# Designing a nanobody for a greasy strip edged with charge

How does a small binder hold a surface that is oily in the middle and charged at its edges? Greasy side chains can bury themselves against the oily part, but each one must fit, and a charge in the wrong place has to give up water for little return. That is the problem posed here by an acyl-CoA thioester hydrolase from Reichenbachiella, an enzyme of the kind that splits acyl groups from coenzyme A. The sequence used may be one domain of it.

Target sequence: MEYIEASISVRARFSEVDAMGVVWHGNYLKYFEDGREHLGETSNMSYMDIAKRGYFVPIVTAHVDYKSPLTFGDRIQITCRLIKSRSAKLIHEYEVKNLENNKVSCLGRTEQVFLNADTKELELTYPSFYEEWIGKTAWSTEA

The binder is a nanobody, a single antibody domain that usually makes contact through three loops, CDR1 to CDR3. Residues are numbered straight along each chain, not by an antibody scheme.

Starting nanobody: DVQLVESGGGLVQPGGSLRLSCAASESDISGYLMAWYRQGPGEQRELVAVITSVGLTGYADSVKGRFTISRDNAKNMVYLLMSNLRPEDTAVYYCNRYGEGPWGQGTQVTVSS

Modelled complex:
């Protein structure tokens, strides 16, 4: 498996906690977005970079495994990986880790596709600028 | 194990039409991207068309304007309507989740005069 990754740390806010005293499950998708945006910025391939080239990259699949709860004030680390794929998809994997107890709070995976902004057609192959970026990227390897 | 069954292939003259069907019997495909692939004699399998869970579609340049992928989530089905068929479209056609294996038996399409 080849990938690139980046991490960001945040604190769980009071407004993110539900009536059960834990972070509401829907807010984990916002943590995923934070991680994904940070990775795009650090790797010079953000949503804005892709949009400037005339493409949208909508999320078409999301899978989430909730492992342990987060509560108000917990420091959390969000790690996002972009997984190298032969199919013209953006495959991101996420780990949300509670730094107060070193437990994984959530694991996630999203898939996005390239949508031509003008024709609204789904692209079956990576746009050439993205393929070039893939070729120039220093991918890490994990067995 | 293969959970998808392709059907609707056959022998057709150039310029003809066929509608391929893909039935999923053991898993709900409504939330997944689905694709049609084809493999001609001695060739590598190629991606022909993709459809998202919400109906966004994409096509290979060789079939654009002639083929239409569609889905009926209530019936757990995916279709490929092939129009204005050419001899070059002769292949075994496979349905699967986009980017996944393993592959089923496929359905043979033969276009000859």

The structures and the binding effects described here are all computed; none has been measured.

On the target, V60, V113, L115, L122 and L124 supply the grease, while R86, K89, E111, E121 and E123 supply charge. In the starting model, the binder's L33 (CDR1) sits against V60, L47 (framework) against L124, V50 (CDR2) against L122 and L124, and L56 (CDR2) against L115. Binder T57 (CDR2) shares a backbone-to-backbone hydrogen bond with L122, and K64 (framework) forms a salt bridge with E121. Y98 (CDR3) lies on S87 and K89, its side chain hydrogen-bonds to the backbone of A88, and its own backbone bonds to K89.

Each round mutates the parent sequence, meaning the best design so far.

## Round 1: S53I and Y59M

What happens when two CDR2 residues become greasy and flexible, S53 as isoleucine and Y59 as methionine?

Result: predicted binding is essentially unchanged, and the parent sequence stays. S53 only grazes the target's V60, and I53 only grazes V60 and T61. Y59 touches L122 and L124 lightly; M59 keeps just the L124 touch. Binder L56 also loses L115. These are marginal contacts, which probably explains the small effect.

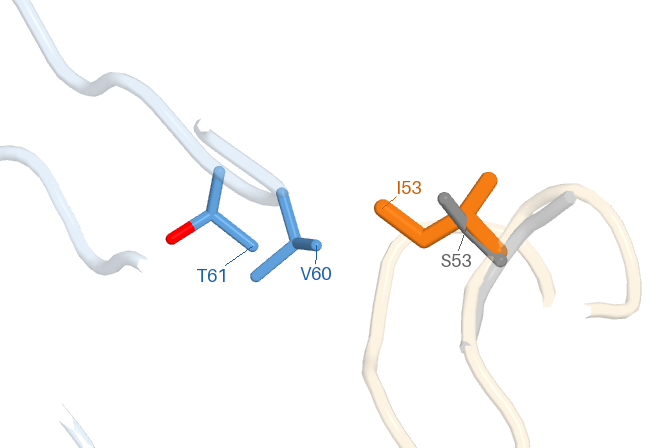
Close-up of S53I, with the old side chain in gray, the new one in orange and the target's V60 and T61 in blue. Each close-up shows one of several predicted models, with close polar atoms joined by dashes; the text follows the consensus of the predictions, so the two can differ.

## Round 2: L33W, G58N and Y98F

Can the binder take a larger ring in CDR1 (L33W), a polar side chain in CDR2 (G58N) and a tyrosine stripped of its hydroxyl in CDR3 (Y98F), all at once?

Result: the triple mutant is expected to be a far weaker binder, so the parent sequence stays. Before, L33 rests on V60, G58 brushes L122 and L124, and Y98 holds S87, A88 and K89. Afterwards the model finds no reliable placement for the binder, so there are no new contacts to interpret, and the three mutations cannot be told apart.

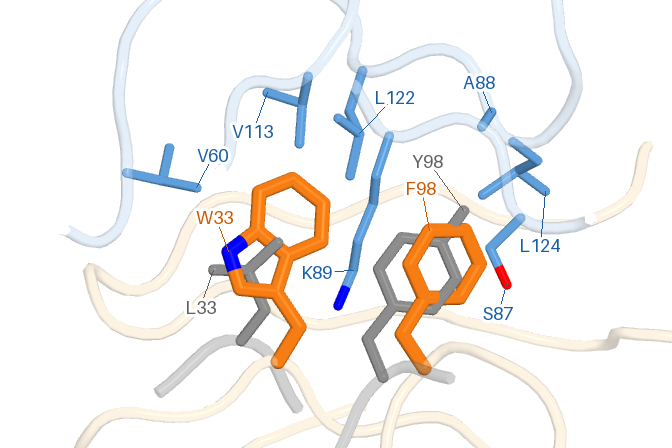
Close-up of Y98F and L33W, with target residues including V60, S87, K89 and L122.

## Round 3: Y98W

What if Y98, in CDR3, becomes the larger aromatic tryptophan?

Result: Y98W is predicted to improve binding and becomes the new parent sequence. The tyrosine's side-chain hydrogen bond to A88 disappears, but W98 now lies against S87, A88, K89, L122 and L124, and the backbone bond to K89 remains. L56 loses L115. As the only mutation, Y98W earns the credit; the likely reason is that a bigger aromatic surface covers more of the grease.

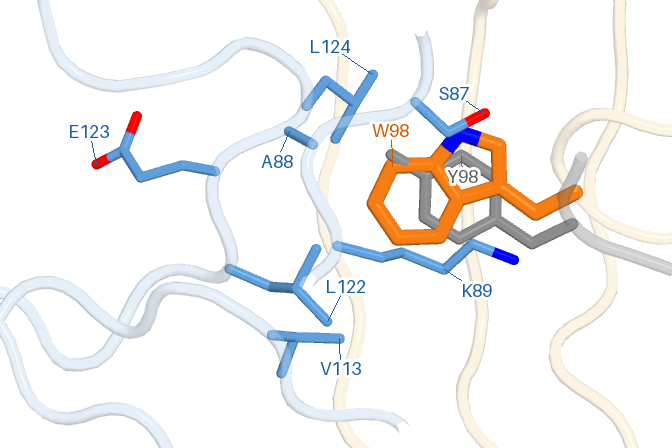
Close-up of Y98W against target residues including S87, A88, K89, L122 and L124.

## Round 4: S53F

S53 sits in CDR2 near the target's V60. Does a large aromatic ring do better there?

Result: S53F is predicted to impair binding, and the parent sequence stays. In this parent, the S53 side chain hydrogen-bonds to the backbone of V60; F53 merely grazes V60. Elsewhere L56 gains L122, while W98 gains V113 and loses L122. A plausible reading is that the bulky ring finds too little greasy surface to repay its size.

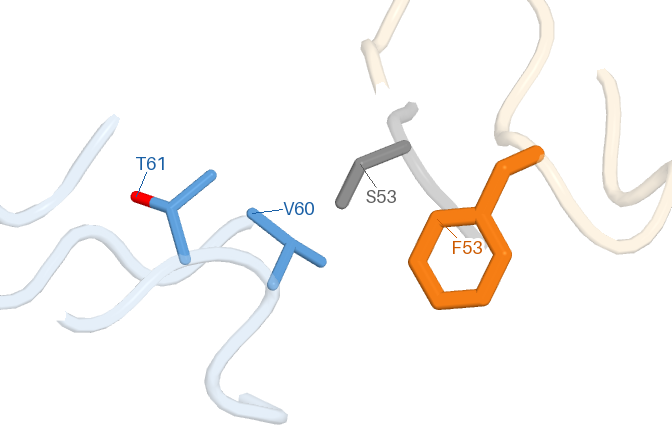
Close-up of S53F beside the target's V60 and T61.

## Round 5: L56W, T57L and W98E

How does the interface respond to two greasy CDR2 mutations, L56W and T57L, alongside an acidic one in CDR3, W98E?

Result: predicted binding is far weaker, and the parent sequence stays. The parent has light touches on L122 from L56 and T57, plus the broad W98 contact. The mutant has no dependable modelled placement, so its contacts explain nothing. Swapping a large aromatic for a charge on a greasy patch is a likely problem, but the round does not isolate it.

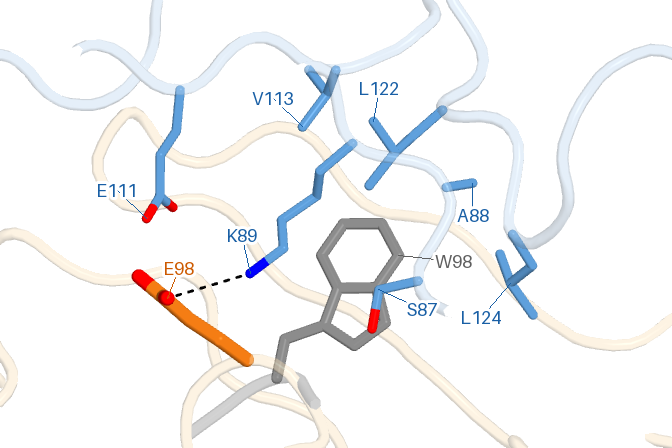
Close-up of W98E, with target residues including K89, E111, L122 and L124.

## Round 6: V54S

Does it matter whether CDR2 residue 54 is greasy valine or polar serine?

Result: predicted binding barely moves, and the parent sequence stays. Neither V54 nor S54 keeps a steady contact with the target, which fits the outcome. Around them, L56 gains L115 and L122 while S53 loses its hydrogen bond to V60, so that bond does not look essential.

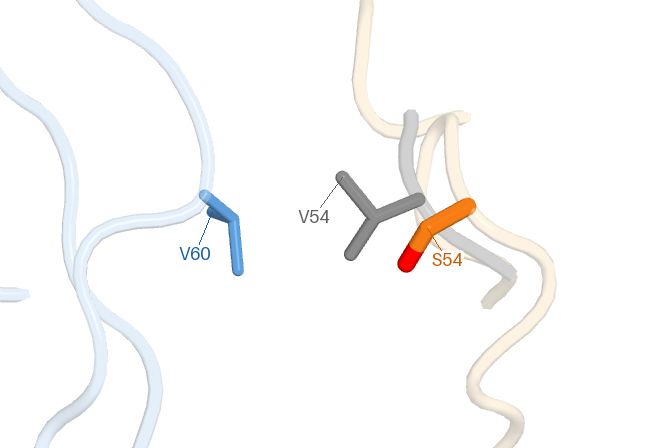
Close-up of V54S, with the target's V60.

## Round 7: G31N and W98L

Can a greasy but non-aromatic leucine replace W98 in CDR3, with G31N added in CDR1?

Result: the double mutant is expected to be a much weaker binder; the parent sequence stays. N31 grazes T61 just as G31 does. L98 keeps the backbone bond to K89 but rests only on S87, losing A88, K89, L122 and L124 as packing partners. The smaller side chain probably covers too little, though the pair was tested together.

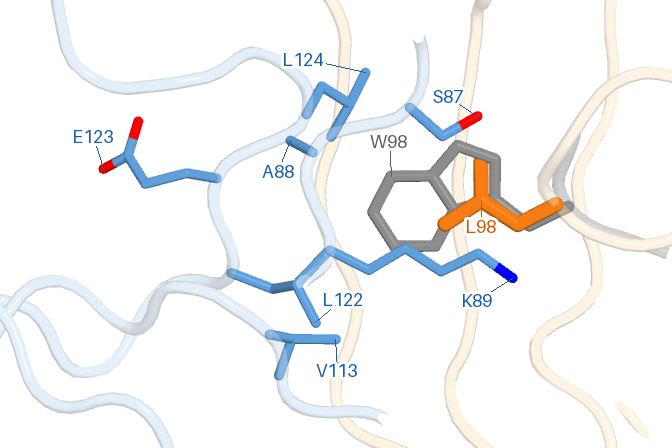
Close-up of W98L, with target residues including S87, K89, L122 and L124.

## Round 8: L56P

Can the rigid ring of proline stand in for L56 in CDR2?

Result: L56P leaves predicted binding about where it was, and the parent sequence stays. L56 lightly touches L122, whereas P56 rests on L115. One greasy residue trades one greasy neighbor for another, which may be why little changes.

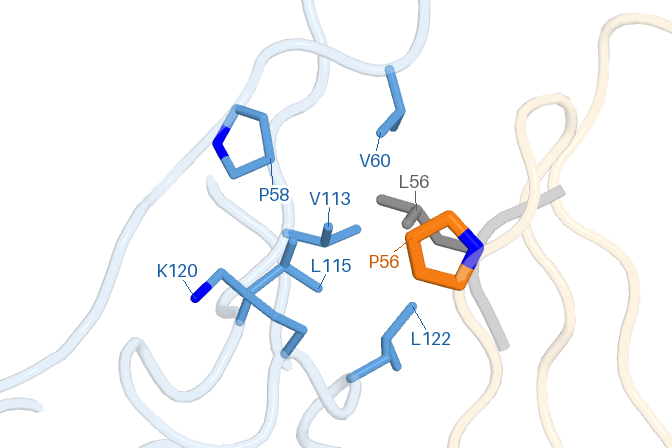
Close-up of L56P, with target residues including V60, L115 and L122.

## Round 9: Y32F, T57K and W98L

What if W98L returns with different partners, Y32F in CDR1 and T57K in CDR2?

Result: predicted binding is weaker, and the parent sequence stays. F32 loses a faint touch on H63. K57 gains a backbone-to-backbone hydrogen bond with L122, T52 gains packing on L122, and L56 gains L115. L98 keeps S87 and K89 but loses A88, L122 and L124. The gains do not make up the deficit, and the lost aromatic surface is again a reasonable suspect.

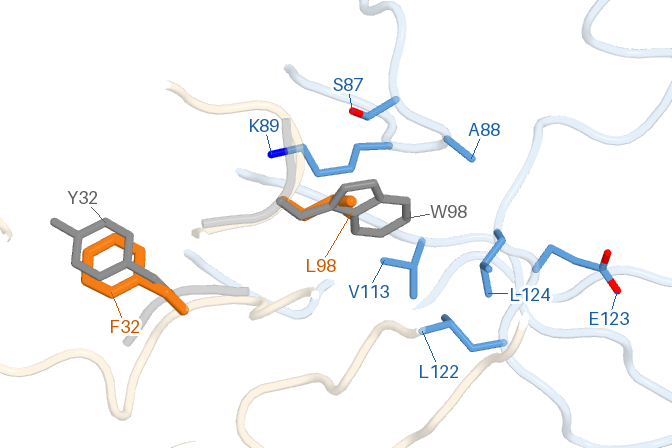
Close-up of W98L and Y32F, with target residues including S87, K89, L122 and L124.

## Round 10: T52A, T57K and W98Y

Suppose residue 98 goes back to tyrosine while CDR2 takes T52A and T57K. Where does binding land?

Result: predicted binding is nearly the same, and the parent sequence stays. Y98 regains its side-chain bond to the backbone of A88 but gives up L122 and L124. A52 stays on V60 as T52 did, K57 has the backbone bond to L122, and L56 gains L122. S53 loses its bond to V60. Gains in CDR2 may offset a cost at 98, but the round cannot prove it.

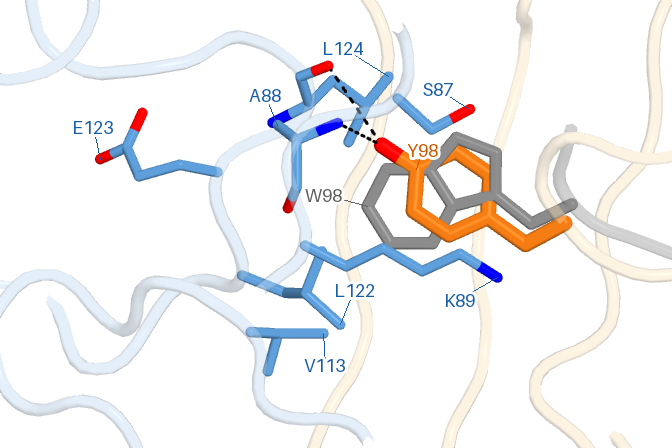
Close-up of W98Y, with target residues including S87, A88, K89 and L122.

## Round 11: G31N and T52A

With W98 left alone, what do G31N in CDR1 and T52A in CDR2 do together?

Result: the pair is predicted to improve binding, and both mutations enter the parent sequence. N31 grazes H63 as well as T61. A52 keeps the packing on V60, L56 gains L122, and S53 loses its bond to V60. Removing a polar hydroxyl beside greasy V60 may help, but credit cannot be divided between the two.

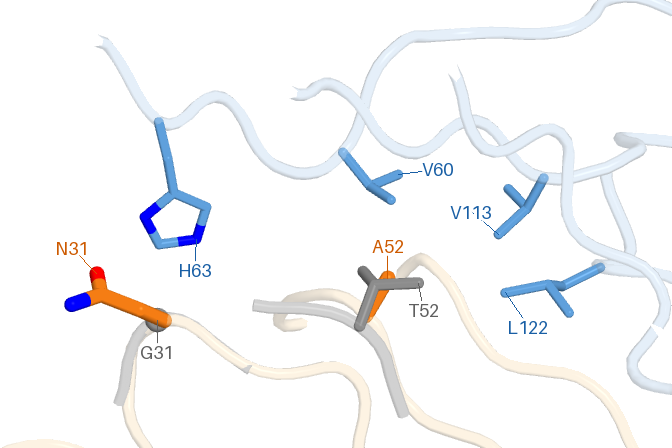
Close-up of T52A and G31N, with the target's V60, H63, V113 and L122.

## Round 12: W98E and G99T

K89 is positively charged. Does an acid at 98 pay off, with G99T beside it in CDR3?

Result: predicted binding is far weaker, and the parent sequence stays. E98 does form a salt bridge with K89, and binder E100 gains one with R86. Yet the whole W98 contact is gone, G99's light touch on S87 vanishes, and L33 leaves V60. The new charge pairs apparently cannot replace the lost greasy contact, although G99T may share the blame.

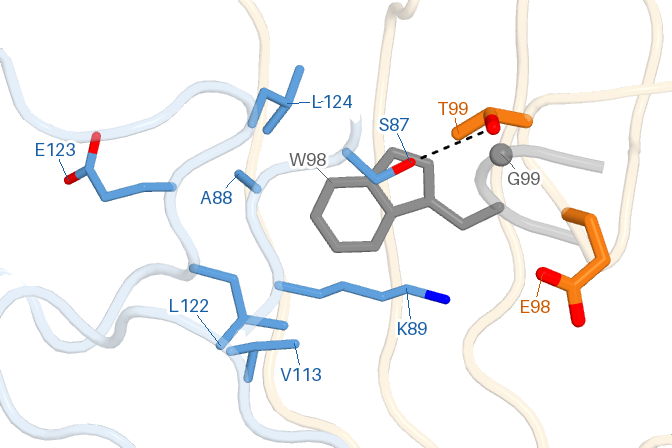
Close-up of W98E and G99T, with target residues including S87, K89, L122 and L124.

## Round 13: L33R, T57L and G58N

Can CDR1 carry a positive charge at L33R while CDR2 takes T57L and G58N?

Result: the triple mutant is expected to be a far weaker binder, and the parent sequence stays. In this parent L33 packs against V60, K89 and V113, T57 has its backbone bond to L122, and G58 grazes L122 and L124. No trustworthy placement emerges for the mutant. Arginine near greasy residues and positive K89 is an obvious worry, but not an isolated cause.

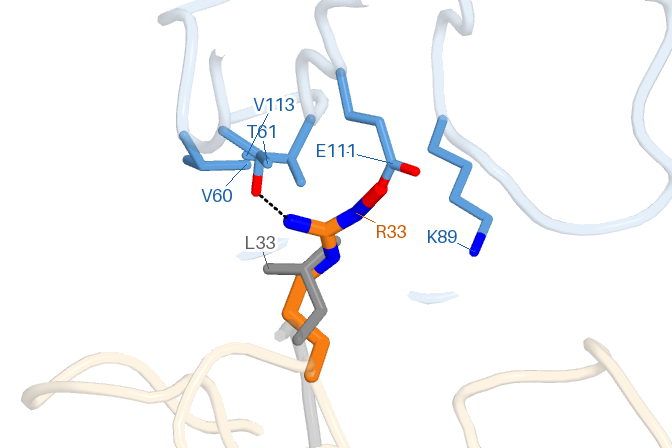
Close-up of L33R, with target residues including V60, K89, E111 and V113.

## Round 14: L56G and T57V

What is lost if L56 is cut back to glycine while its CDR2 neighbor becomes valine, T57V?

Result: predicted binding is weaker, and the parent sequence stays. L56 packs on L122, but G56 only skims it, and A52 loses V60. V57 keeps the backbone bond to L122. Losing the greasy side chain at 56 is the likelier cause, without being proven.

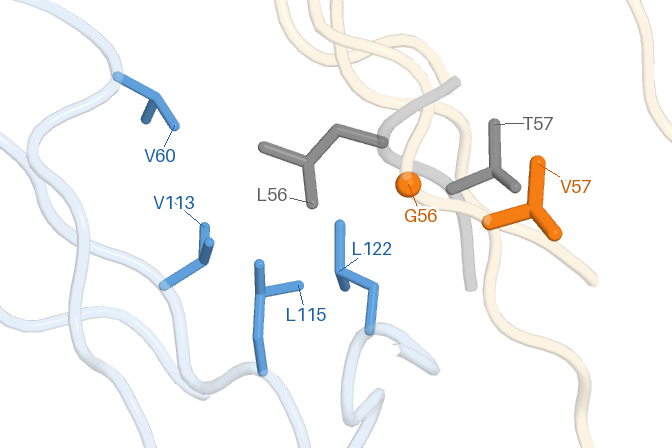
Close-up of L56G and T57V, with the target's V60, V113, L115 and L122.

## Round 15: V54S and W98Y

Does tyrosine at 98 hold up in the newer parent, this time paired with V54S in CDR2?

Result: the pair is predicted to impair binding, and the parent sequence stays. S54 still has no steady contact. Y98 regains the bond to A88 but loses L122 and L124; L33 loses V60 and K89, and A52 loses V60. Since V54S alone changed little in an earlier parent, the smaller ring at 98 is the likelier cost.

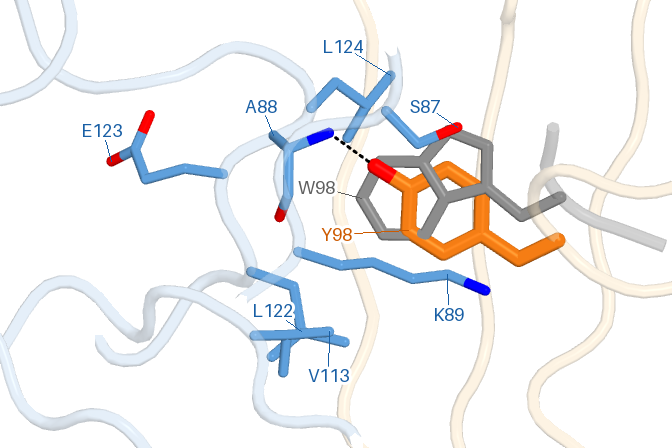
Close-up of W98Y, with target residues including S87, A88, K89 and L124.

## Round 16: L33I, L56I and Y59V

What do beta-branched side chains do at three places at once: L33I in CDR1, L56I and Y59V in CDR2?

Result: predicted binding is stronger, and all three mutations join the parent sequence. The contacts do not explain why. I33 keeps V60 but loses K89 and V113, I56 stays on L122 as L56 did, and V59 keeps only a light touch on L124. The gain belongs to the trio.

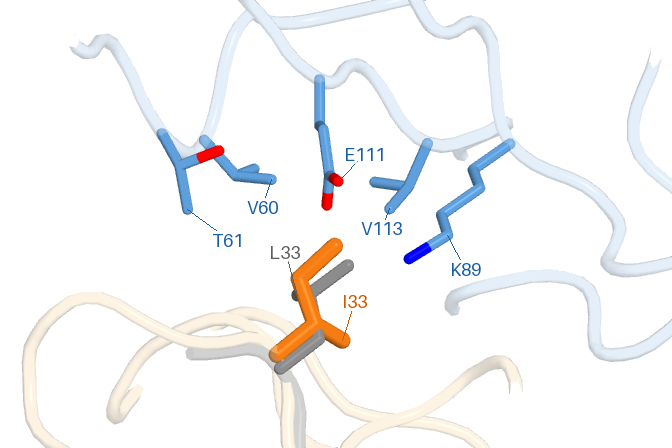
Close-up of L33I, with target residues including V60, K89, E111 and V113.

## The final design

The last parent sequence is the overall best, and it is expected to be a much stronger binder than the starting nanobody. It carries G31N, L33I, T52A, L56I, Y59V and Y98W.

Final design: DVQLVESGGGLVQPGGSLRLSCAASESDISNYIMAWYRQGPGEQRELVAVIASVGITGVADSVKGRFTISRDNAKNMVYLLMSNLRPEDTAVYYCNRWGEGPWGQGTQVTVSS

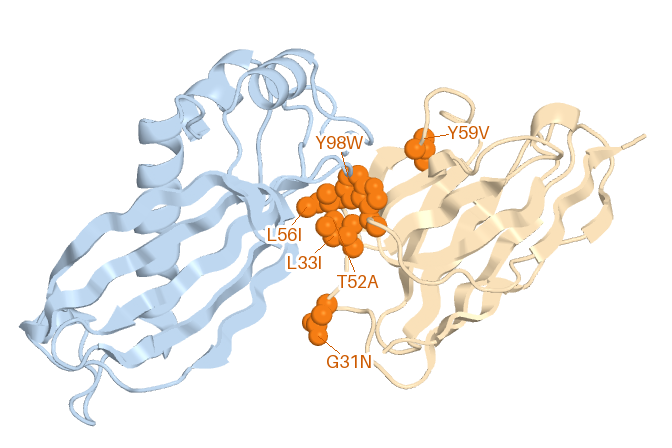
The whole final complex, with the target in pale blue, the binder in pale orange and the side chains that differ from the start as orange spheres.

## What this target wants from a binder

The predictions favor a large aromatic at 98, above all tryptophan, spread over S87, A88, K89, L122 and L124. Tyrosine is the nearest substitute. Leucine and glutamate accompany losses every time, though always with other mutations, and a salt bridge to K89 does not rescue glutamate.

Around that anchor, they favor modest greasy side chains: leucine or isoleucine at 33 facing V60, alanine at 52 on V60, and leucine or isoleucine at 56 near L122. Proline is tolerated at 56, while glycine appears in a weaker pair. Tryptophan and arginine at 33 occur only in combinations that lose their placement, so they are risky rather than proven faults.

At 57, the backbone bond to L122 survives with threonine, lysine or valine; leucine there, like asparagine at 58, appears only in failed combinations. At 53, avoid phenylalanine. Position 54 has little influence.

L47 and V50 on the grease and K64 paired with E121 persist in the final model. They were never mutated, so keeping them is sensible but untested.